# Mutating a minibinder against a Myxococcales carrier domain

The target is a carrier domain-containing protein from Myxococcales bacterium.

Target sequence: MNHTAEHIERLLLKEIADVCPELSASELRVDASLTADLGLDSLCLTSLFSMIKREIGAIELSSWFIRASNSGIDTIASLAEHLACAAQRRAA

Starting binder sequence: SMKEDIKKFAEMVKRLAKGFSEEDAEEALEFLEERAKTSRLFRIFLRAFEIELLLKPEESPEEVKKELRAVYEAVLEVLAQQ

Here is the predicted structure of the unmutated complex.
């Protein structure tokens, strides 16, 4: 499967809605921070990351989380870009 | 100090990357939990480490080692910013 950032964003939005059903559609923005805006706890994040590993592969998720959260850019869009870049490296 | 604590956590992760043990992982969790009470950065480290431990059963030993090395490098990057 081709893993473009746009495709990955759609997967992430769907999975976040599944694991965190209390979030409204208006809260699920690609520029929303997973922790600061969406408030995902460790269990929700683990479920999300488990889906990512199943669909895309094991791609340095905990290290991305540390860097992105520390810099305040732990957004859906940032994660999707990280995953798209990692998937391209694997395909090359 | 904050820098000393980050260095200690980095060393705990490095040790785990060389050879994972439940005892070392529990020690790291206790270290993180105490610091996370007063530090946003250590709350981030704690959450990342919890996620890695929860994902570990789905990973091969080589995947676990690779992920822990990547976490170690990320922690060092944060240390350099301090």
């Amino acid at each position: 499967m081709n893993h473009t950032a746009e495709h990955i964003e759609r997967l992430l939005l769907k999975e976040i809605a599944d694991v965190c059903p209390e979030l409204s559609a208006s809260e699920l923005r690609v520029d929303a921070s997973l922790t600061a805006d969406l408030g995902l706890d460790s269990l929700c994040l683990t479920s999300l990351f488990s889906m990512i590993k199943r669909e895309i592969g094991a791609i340095e998720l905990s290290s991305w989380f540390i860097r992105a959260s520390n810099s305040g850019i732990d957004t859906i869009a940032s994660l999707a870009e990280h995953l798209a870049c990692a998937a391209q490296r694997r395909a090359a | 100090s904050m820098k000393e604590d980050i260095k200690k956590f980095a060393e705990m992760v490095k040790r785990l990357a060389k050879g994972f043990s439940e005892e070392d992982a529990e020690e790291a969790l206790e270290f993180l939990e105490e610091r996370a009470k007063t530090s946003r950065l250590f709350r981030i480290f704690l959450r990342a480490f919890e996620i890695e431990l929860l994902l570990k059963p789905e990973e091969s030993p080589e995947e676990v080692k690779k992920e822990l090395r990547a976490v170690y490098e990320a922690v060092l990057e944060v240390l350099a910013q301090q």

Every structure and every effect on binding here is a computed prediction, not a measurement.

## The core of helix 3 and its neighbors in helix 4

Does mutating the binder from I to Y at position 51 enhance binding? No, it is predicted to reduce it, so the starting design remains the template, the best design so far. I51 rests against target L45 and F49. Tyrosine keeps F49, hydrogen-bonds to its backbone and reaches L61, but leaves L45. Binder L55 and E58 also lose contact with target S50, suggesting that the bulky ring displaces this end of the helix.

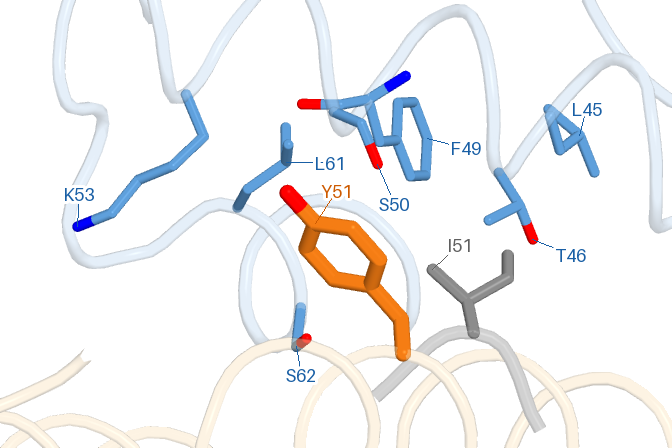
I to Y at position 51 near target L45, F49 and L61, with the old side chain gray, the new one orange and target residues blue. These views use one predicted model apiece and draw its polar contacts as dashes; a bond that most other predictions lack is treated as absent in the text.

Is F to L at position 45 an improvement or a regression? Neither; it is predicted to perform on par, and the template keeps F45. Both side chains lie against target I66, so a smaller hydrophobic group seems sufficient.

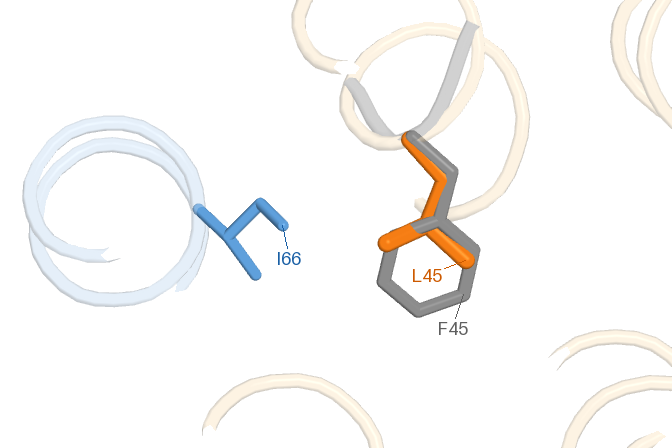
F to L at position 45, beside target I66.

Would a variant with E to M at position 52 and V to I at position 71 bind better or worse? About the same, by prediction, so neither mutation is kept. Methionine gives up the hydrogen bond to target S62, while isoleucine keeps its contact with S62 and adds I66. Binder E67 gains hydrogen bonding to S62, so losses and gains may cancel.

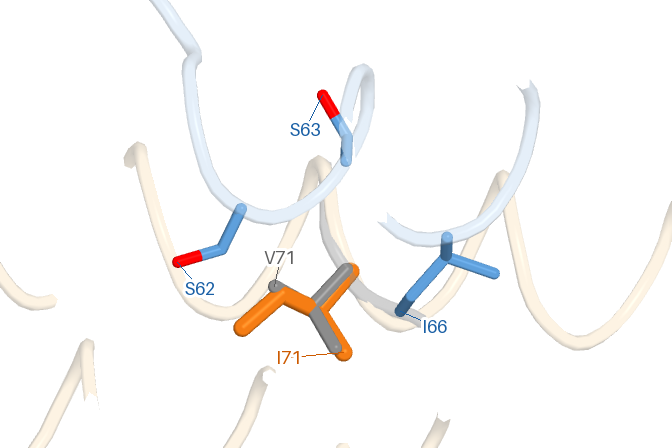
V to I at position 71, with target S62, S63 and I66.

Does E to Q at position 73 raise binding? It doesn't; predicted binding is flat, and E73 stays. Either residue only grazes target R67, which probably explains why removing the charge matters little.

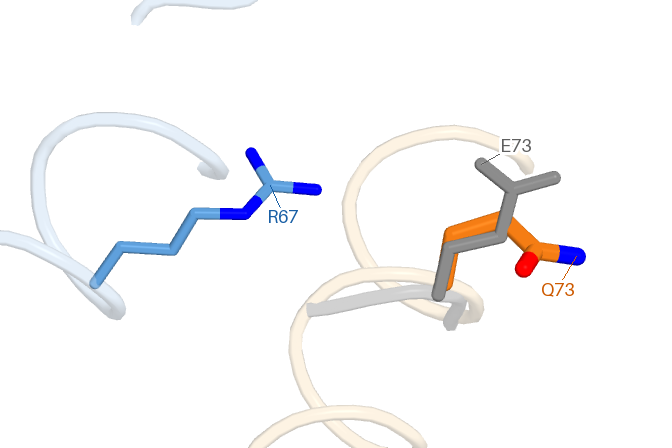
E to Q at position 73, near target R67.

Does F to Y at position 45 enhance binding? No, predicted binding falls sharply, and the template stands. The ring still meets target I66, and binder A48 and L55 gain backbone hydrogen bonds, but binder R47, L55 and E58 lose their contacts with target S42, T46 and S50, respectively. Since leucine is tolerated, the added hydroxyl may be too polar or too long for this spot.

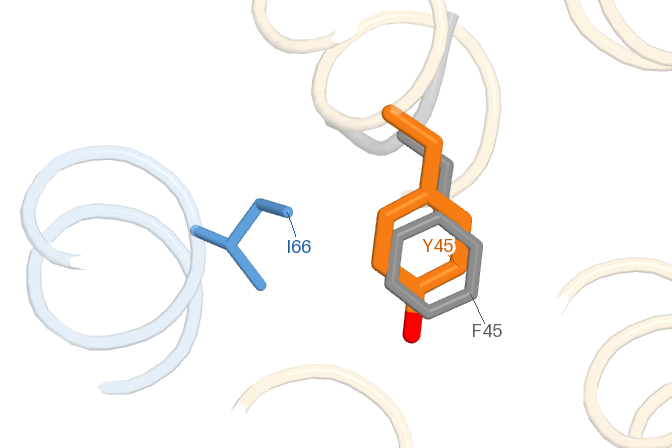
F to Y at position 45, beside target I66.

## Along helix 3 and into the loop

Is E to Q at position 58 an improvement or a regression? Neither; the two are predicted to be on par, so E58 remains. The amide hydrogen-bonds to target S50 as the carboxylate does, suggesting that charge is unnecessary. Farther away, binder R40 loses its bond to the backbone of target S69 at no evident cost.

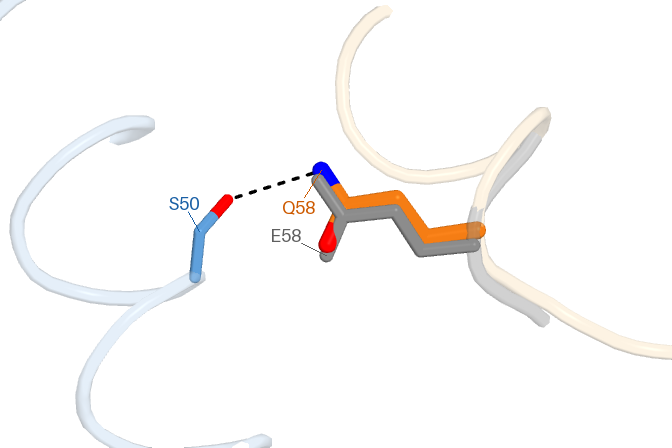
E to Q at position 58, with target S50.

Would L to P at position 54 make the design bind better or worse? Worse; predicted binding drops, and the variant is set aside. L54 leans on target T46, whereas proline makes no lasting contact. Proline lacks the backbone NH that a helix needs, and the resulting distortion could explain why binder L55 lets go of target T46 and binder E58 of target S50.

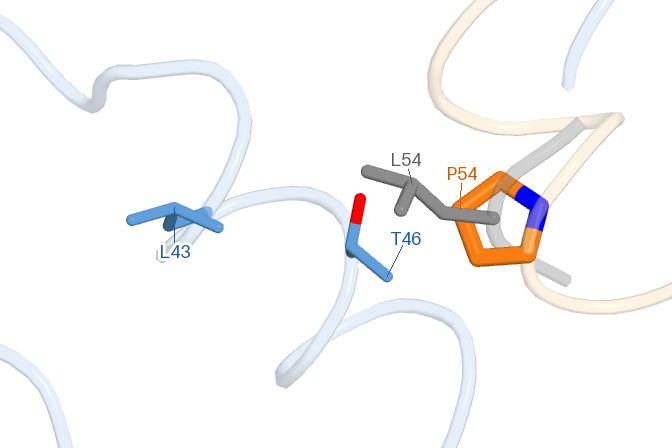
L to P at position 54, near target L43 and T46.

Does combining I to Y at position 44 with E to K at position 59 raise binding? It doesn't; it lowers predicted binding, and neither is adopted. I44 touches target F65 and S69, and tyrosine trades F65 for T35. Lysine replaces the salt bridge to target K53 with a glancing encounter between positive charges. Binder R40 also loses its hydrogen bond to target S69. Either mutation could be responsible.

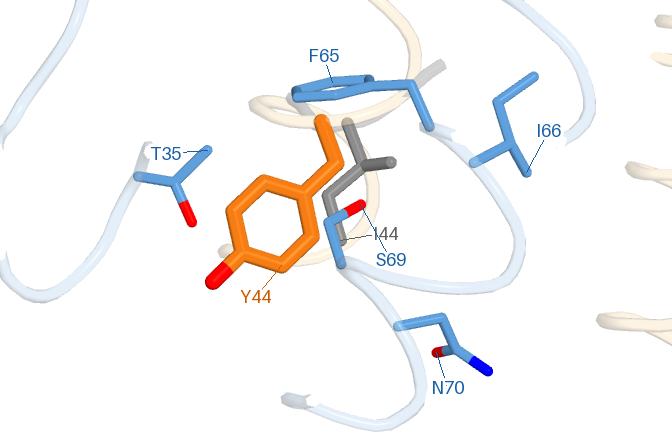
I to Y at position 44, with target T35, F65, I66, S69 and N70.

Does L to R at position 54 enhance binding? Yes, it is predicted to, and this variant becomes the template. Arginine keeps leucine's contact with target T46 and extends to L43. Its long hydrocarbon stem probably covers more of this surface while its charged tip can stay near water. Elsewhere, binder E67 gains a salt bridge with target K53.

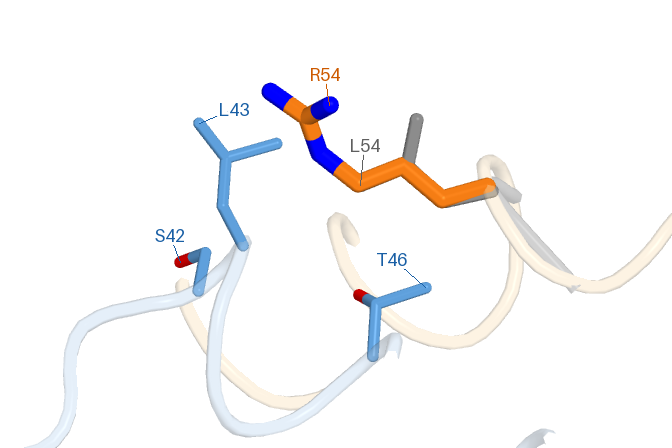
L to R at position 54, with target S42, L43 and T46.

## Polar side chains across helices 3 and 4

Is E to D at position 67, together with E to K at position 77, an improvement or a regression? Neither; it is predicted to match the template, which stays. Aspartate retains the salt bridge to target K53 but sits close to the like-charged target E60. Lysine abandons the salt bridge to target R67, and binder V78 and Q81 leave target N70. New contacts from binder I44 to target I66 and N70 may compensate.

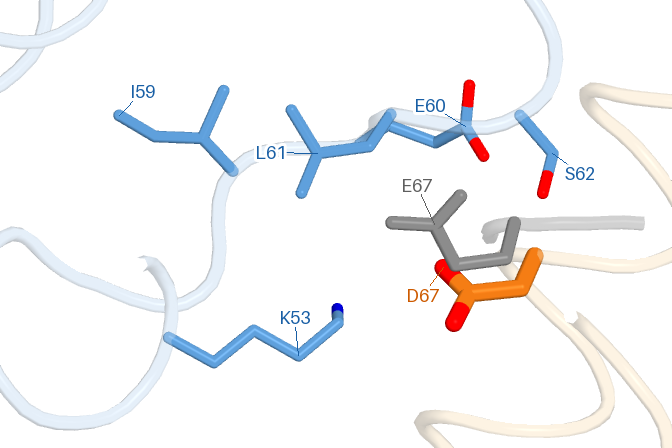
E to D at position 67, with target K53, E60 and S62.

Would E to L at position 59 bind better or worse? About the same in the prediction, so E59 is retained. The salt bridge to target K53 gives way to nonpolar contact with that lysine. The two ways of meeting K53 appear similarly useful.

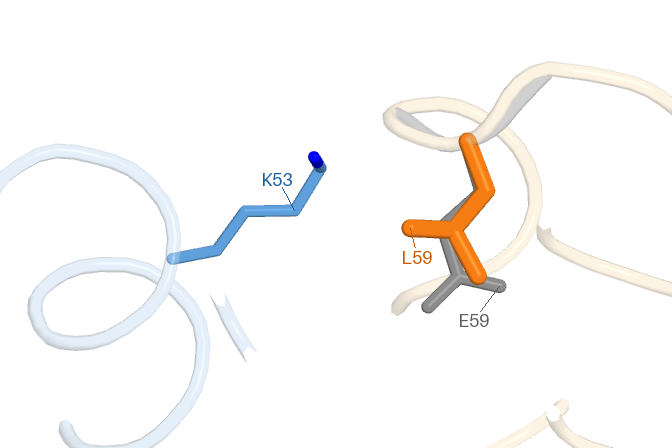
E to L at position 59, beside target K53.

Does E to Q at position 52 raise binding? It doesn't; computed binding is level, and the template is unchanged. Glutamine preserves the hydrogen bond to target S62, whose hydroxyl can pair with either a neutral or a charged partner.

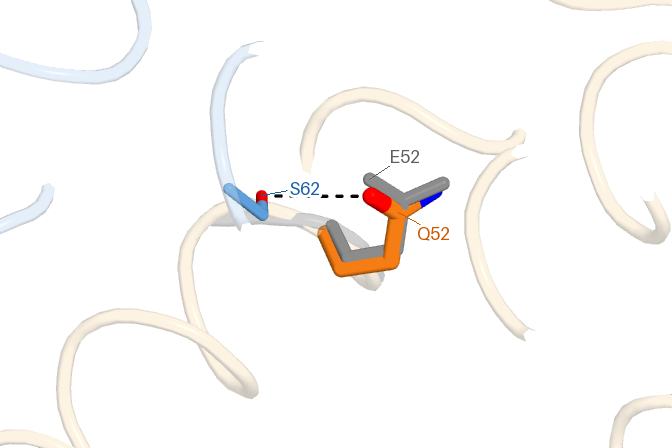
E to Q at position 52, with target S62.

Does L to D at position 55, with K to N at position 66, enhance binding? No, it is predicted to reduce it, and both are dropped. L55 lies across target T46, F49 and S50. Aspartate exchanges that coverage for a salt bridge to target K53, and binder E58 loses its bond to target S50. Binder position 66 only brushes target E60 either way, so the lost leucine is the likelier cause, though it is not tested alone.

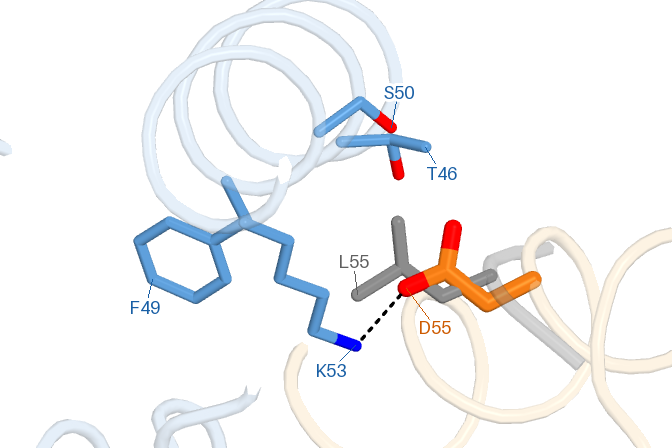
L to D at position 55, with target T46, F49, S50 and K53.

## Around target F65, I66 and N70

Is R to T at position 47, paired with V to I at position 78, an improvement or a regression? A predicted improvement, and both mutations enter the template. R47 contacts target L45 and F65, while the compact threonine meets S42 and F65. Position 78 touches target N70 before and after. Binder I44 gains target I66, binder E50 settles against target S42, and binder R54 hydrogen-bonds to that serine. A shorter residue at 47 may let the helix seat more closely, but the credit belongs to the pair.

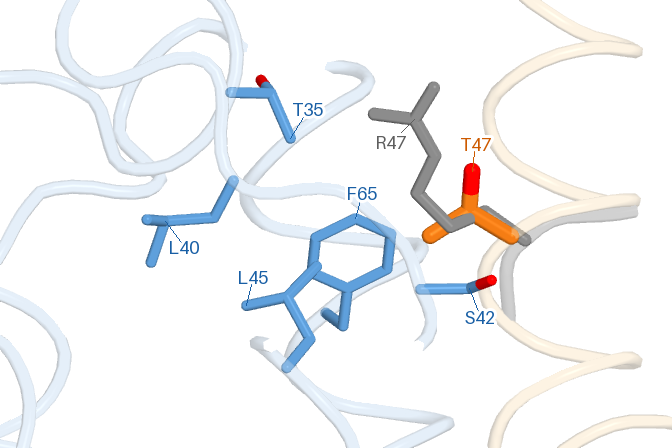
R to T at position 47, with target L40, S42, L45 and F65.

Would I to L at position 78 bind better or worse? Neither; predicted binding is about the same, and I78 stays. Leucine keeps target N70 and adds I66, while binder I44 also reaches target N70. The extra contacts bring no evident gain, so either branched shape seems to fit.

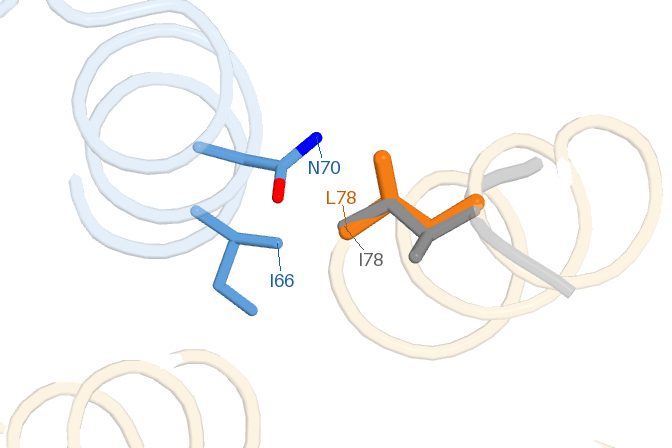
I to L at position 78, with target I66 and N70.

Does F to L at position 45, now with Y to A at position 72, raise binding? It doesn't; the prediction is flat, and neither is carried forward. Leucine again takes over the contact with target I66, and position 72 has no persistent target contact in either form. Binder A48 gains target F65 as binder I44 loses target I66, perhaps an even exchange.

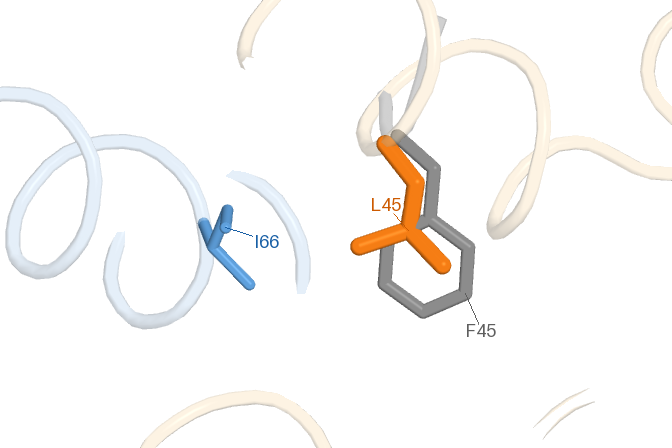
F to L at position 45, next to target I66.

Does K to I at position 66, with A to S at position 74, enhance binding? No, predicted binding is unaltered, and the template holds. Binder position 66 still only skims target E60. A74 nestles among target S63, I66 and R67, whereas serine hydrogen-bonds to R67, and binder E77 loses its salt bridge to that arginine. The new bond may roughly offset these losses.

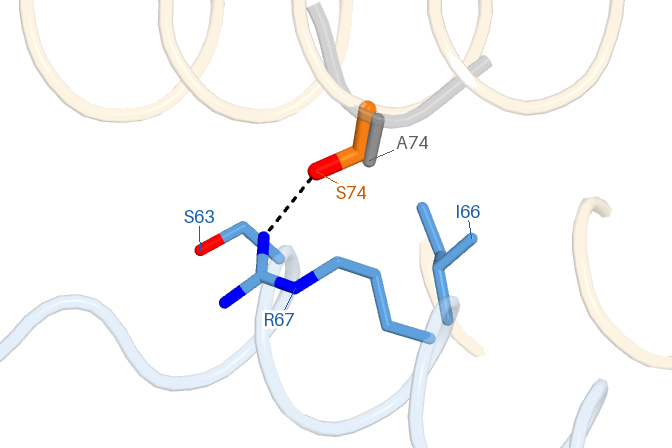
A to S at position 74, with target S63, I66 and R67.

## The target helix from S42 to S50

Is I to Q at position 51, combined with R to Y at position 54, an improvement or a regression? A large predicted regression, so the template keeps I51 and R54. Glutamine stays against target F49 and hydrogen-bonds to T46, but leaves S42 and L45. Tyrosine holds only target T46, giving up L43 and the hydrogen bond to S42. Binder T47 also loses target S42, and binder E58 loses target S50. Uncovering the nonpolar L43 and L45 is plausibly costly, though each mutation's share is unknown.

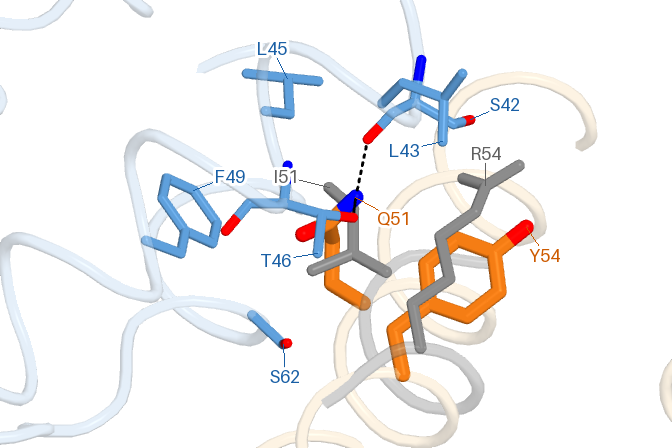
I to Q at position 51 and R to Y at position 54, with target S42, L43, L45, T46 and F49.

Would E to D at position 58, with E to M at position 73, bind better or worse? About the same, as predicted, so neither is kept. The shorter aspartate no longer holds target S50, and methionine, like glutamate, hardly reaches target R67. Binder E67 gains contact with target E60 and a hydrogen bond to the backbone of target S63. The bond to S50 thus seems dispensable, or at least replaceable.

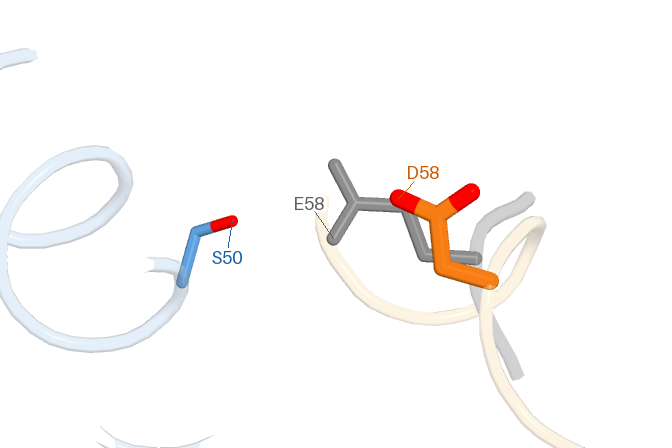
E to D at position 58, near target S50.

## What this target asks of a binder

The best design carries L to R at position 54, R to T at position 47 and V to I at position 78. It is predicted to bind far better than the starting design, with a confidently modelled interface.

Final binder sequence: SMKEDIKKFAEMVKRLAKGFSEEDAEEALEFLEERAKTSRLFRIFLTAFEIELRLKPEESPEEVKKELRAVYEAVLEILAQQ

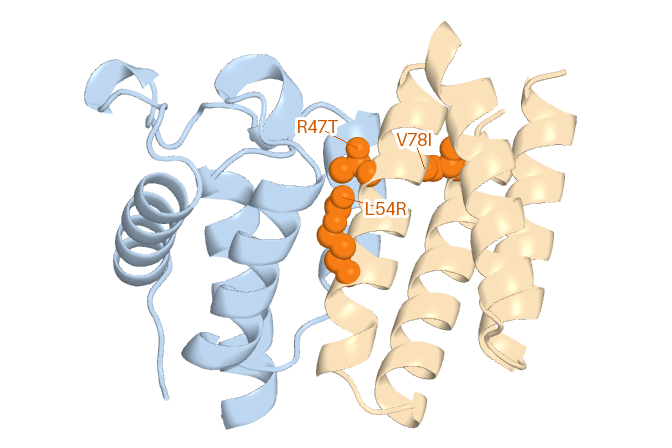
The final complex, with the target pale blue, the binder pale orange and the side chains that differ from the start as orange spheres.

The predictions favor a binder whose helix 3 covers two nonpolar patches on the target. At the patch around target L43, L45, T46 and F49, they favor branched hydrophobic residues at binder positions 51 and 55, and arginine at 54, which reaches target L43 and can bond to S42. At target F65 and I66, they favor keeping binder I44 and A48, with phenylalanine or leucine at 45. Threonine at binder position 47 is favored together with isoleucine at 78, where leucine serves equally well against target N70.

The surrounding positions are more forgiving. Binder positions 52 and 58 accept glutamate or glutamine opposite target S62 and S50, position 59 accepts glutamate or leucine opposite target K53, and position 73 matters little.

The predictions disfavor tyrosine at binder position 45 or 51 and proline at 54. They also disfavor, as pairs, binder Y44 with K59, D55 with N66, and Q51 with Y54. In these variants, new hydrogen bonds or salt bridges do not make up for disturbing the close fit of helix 3.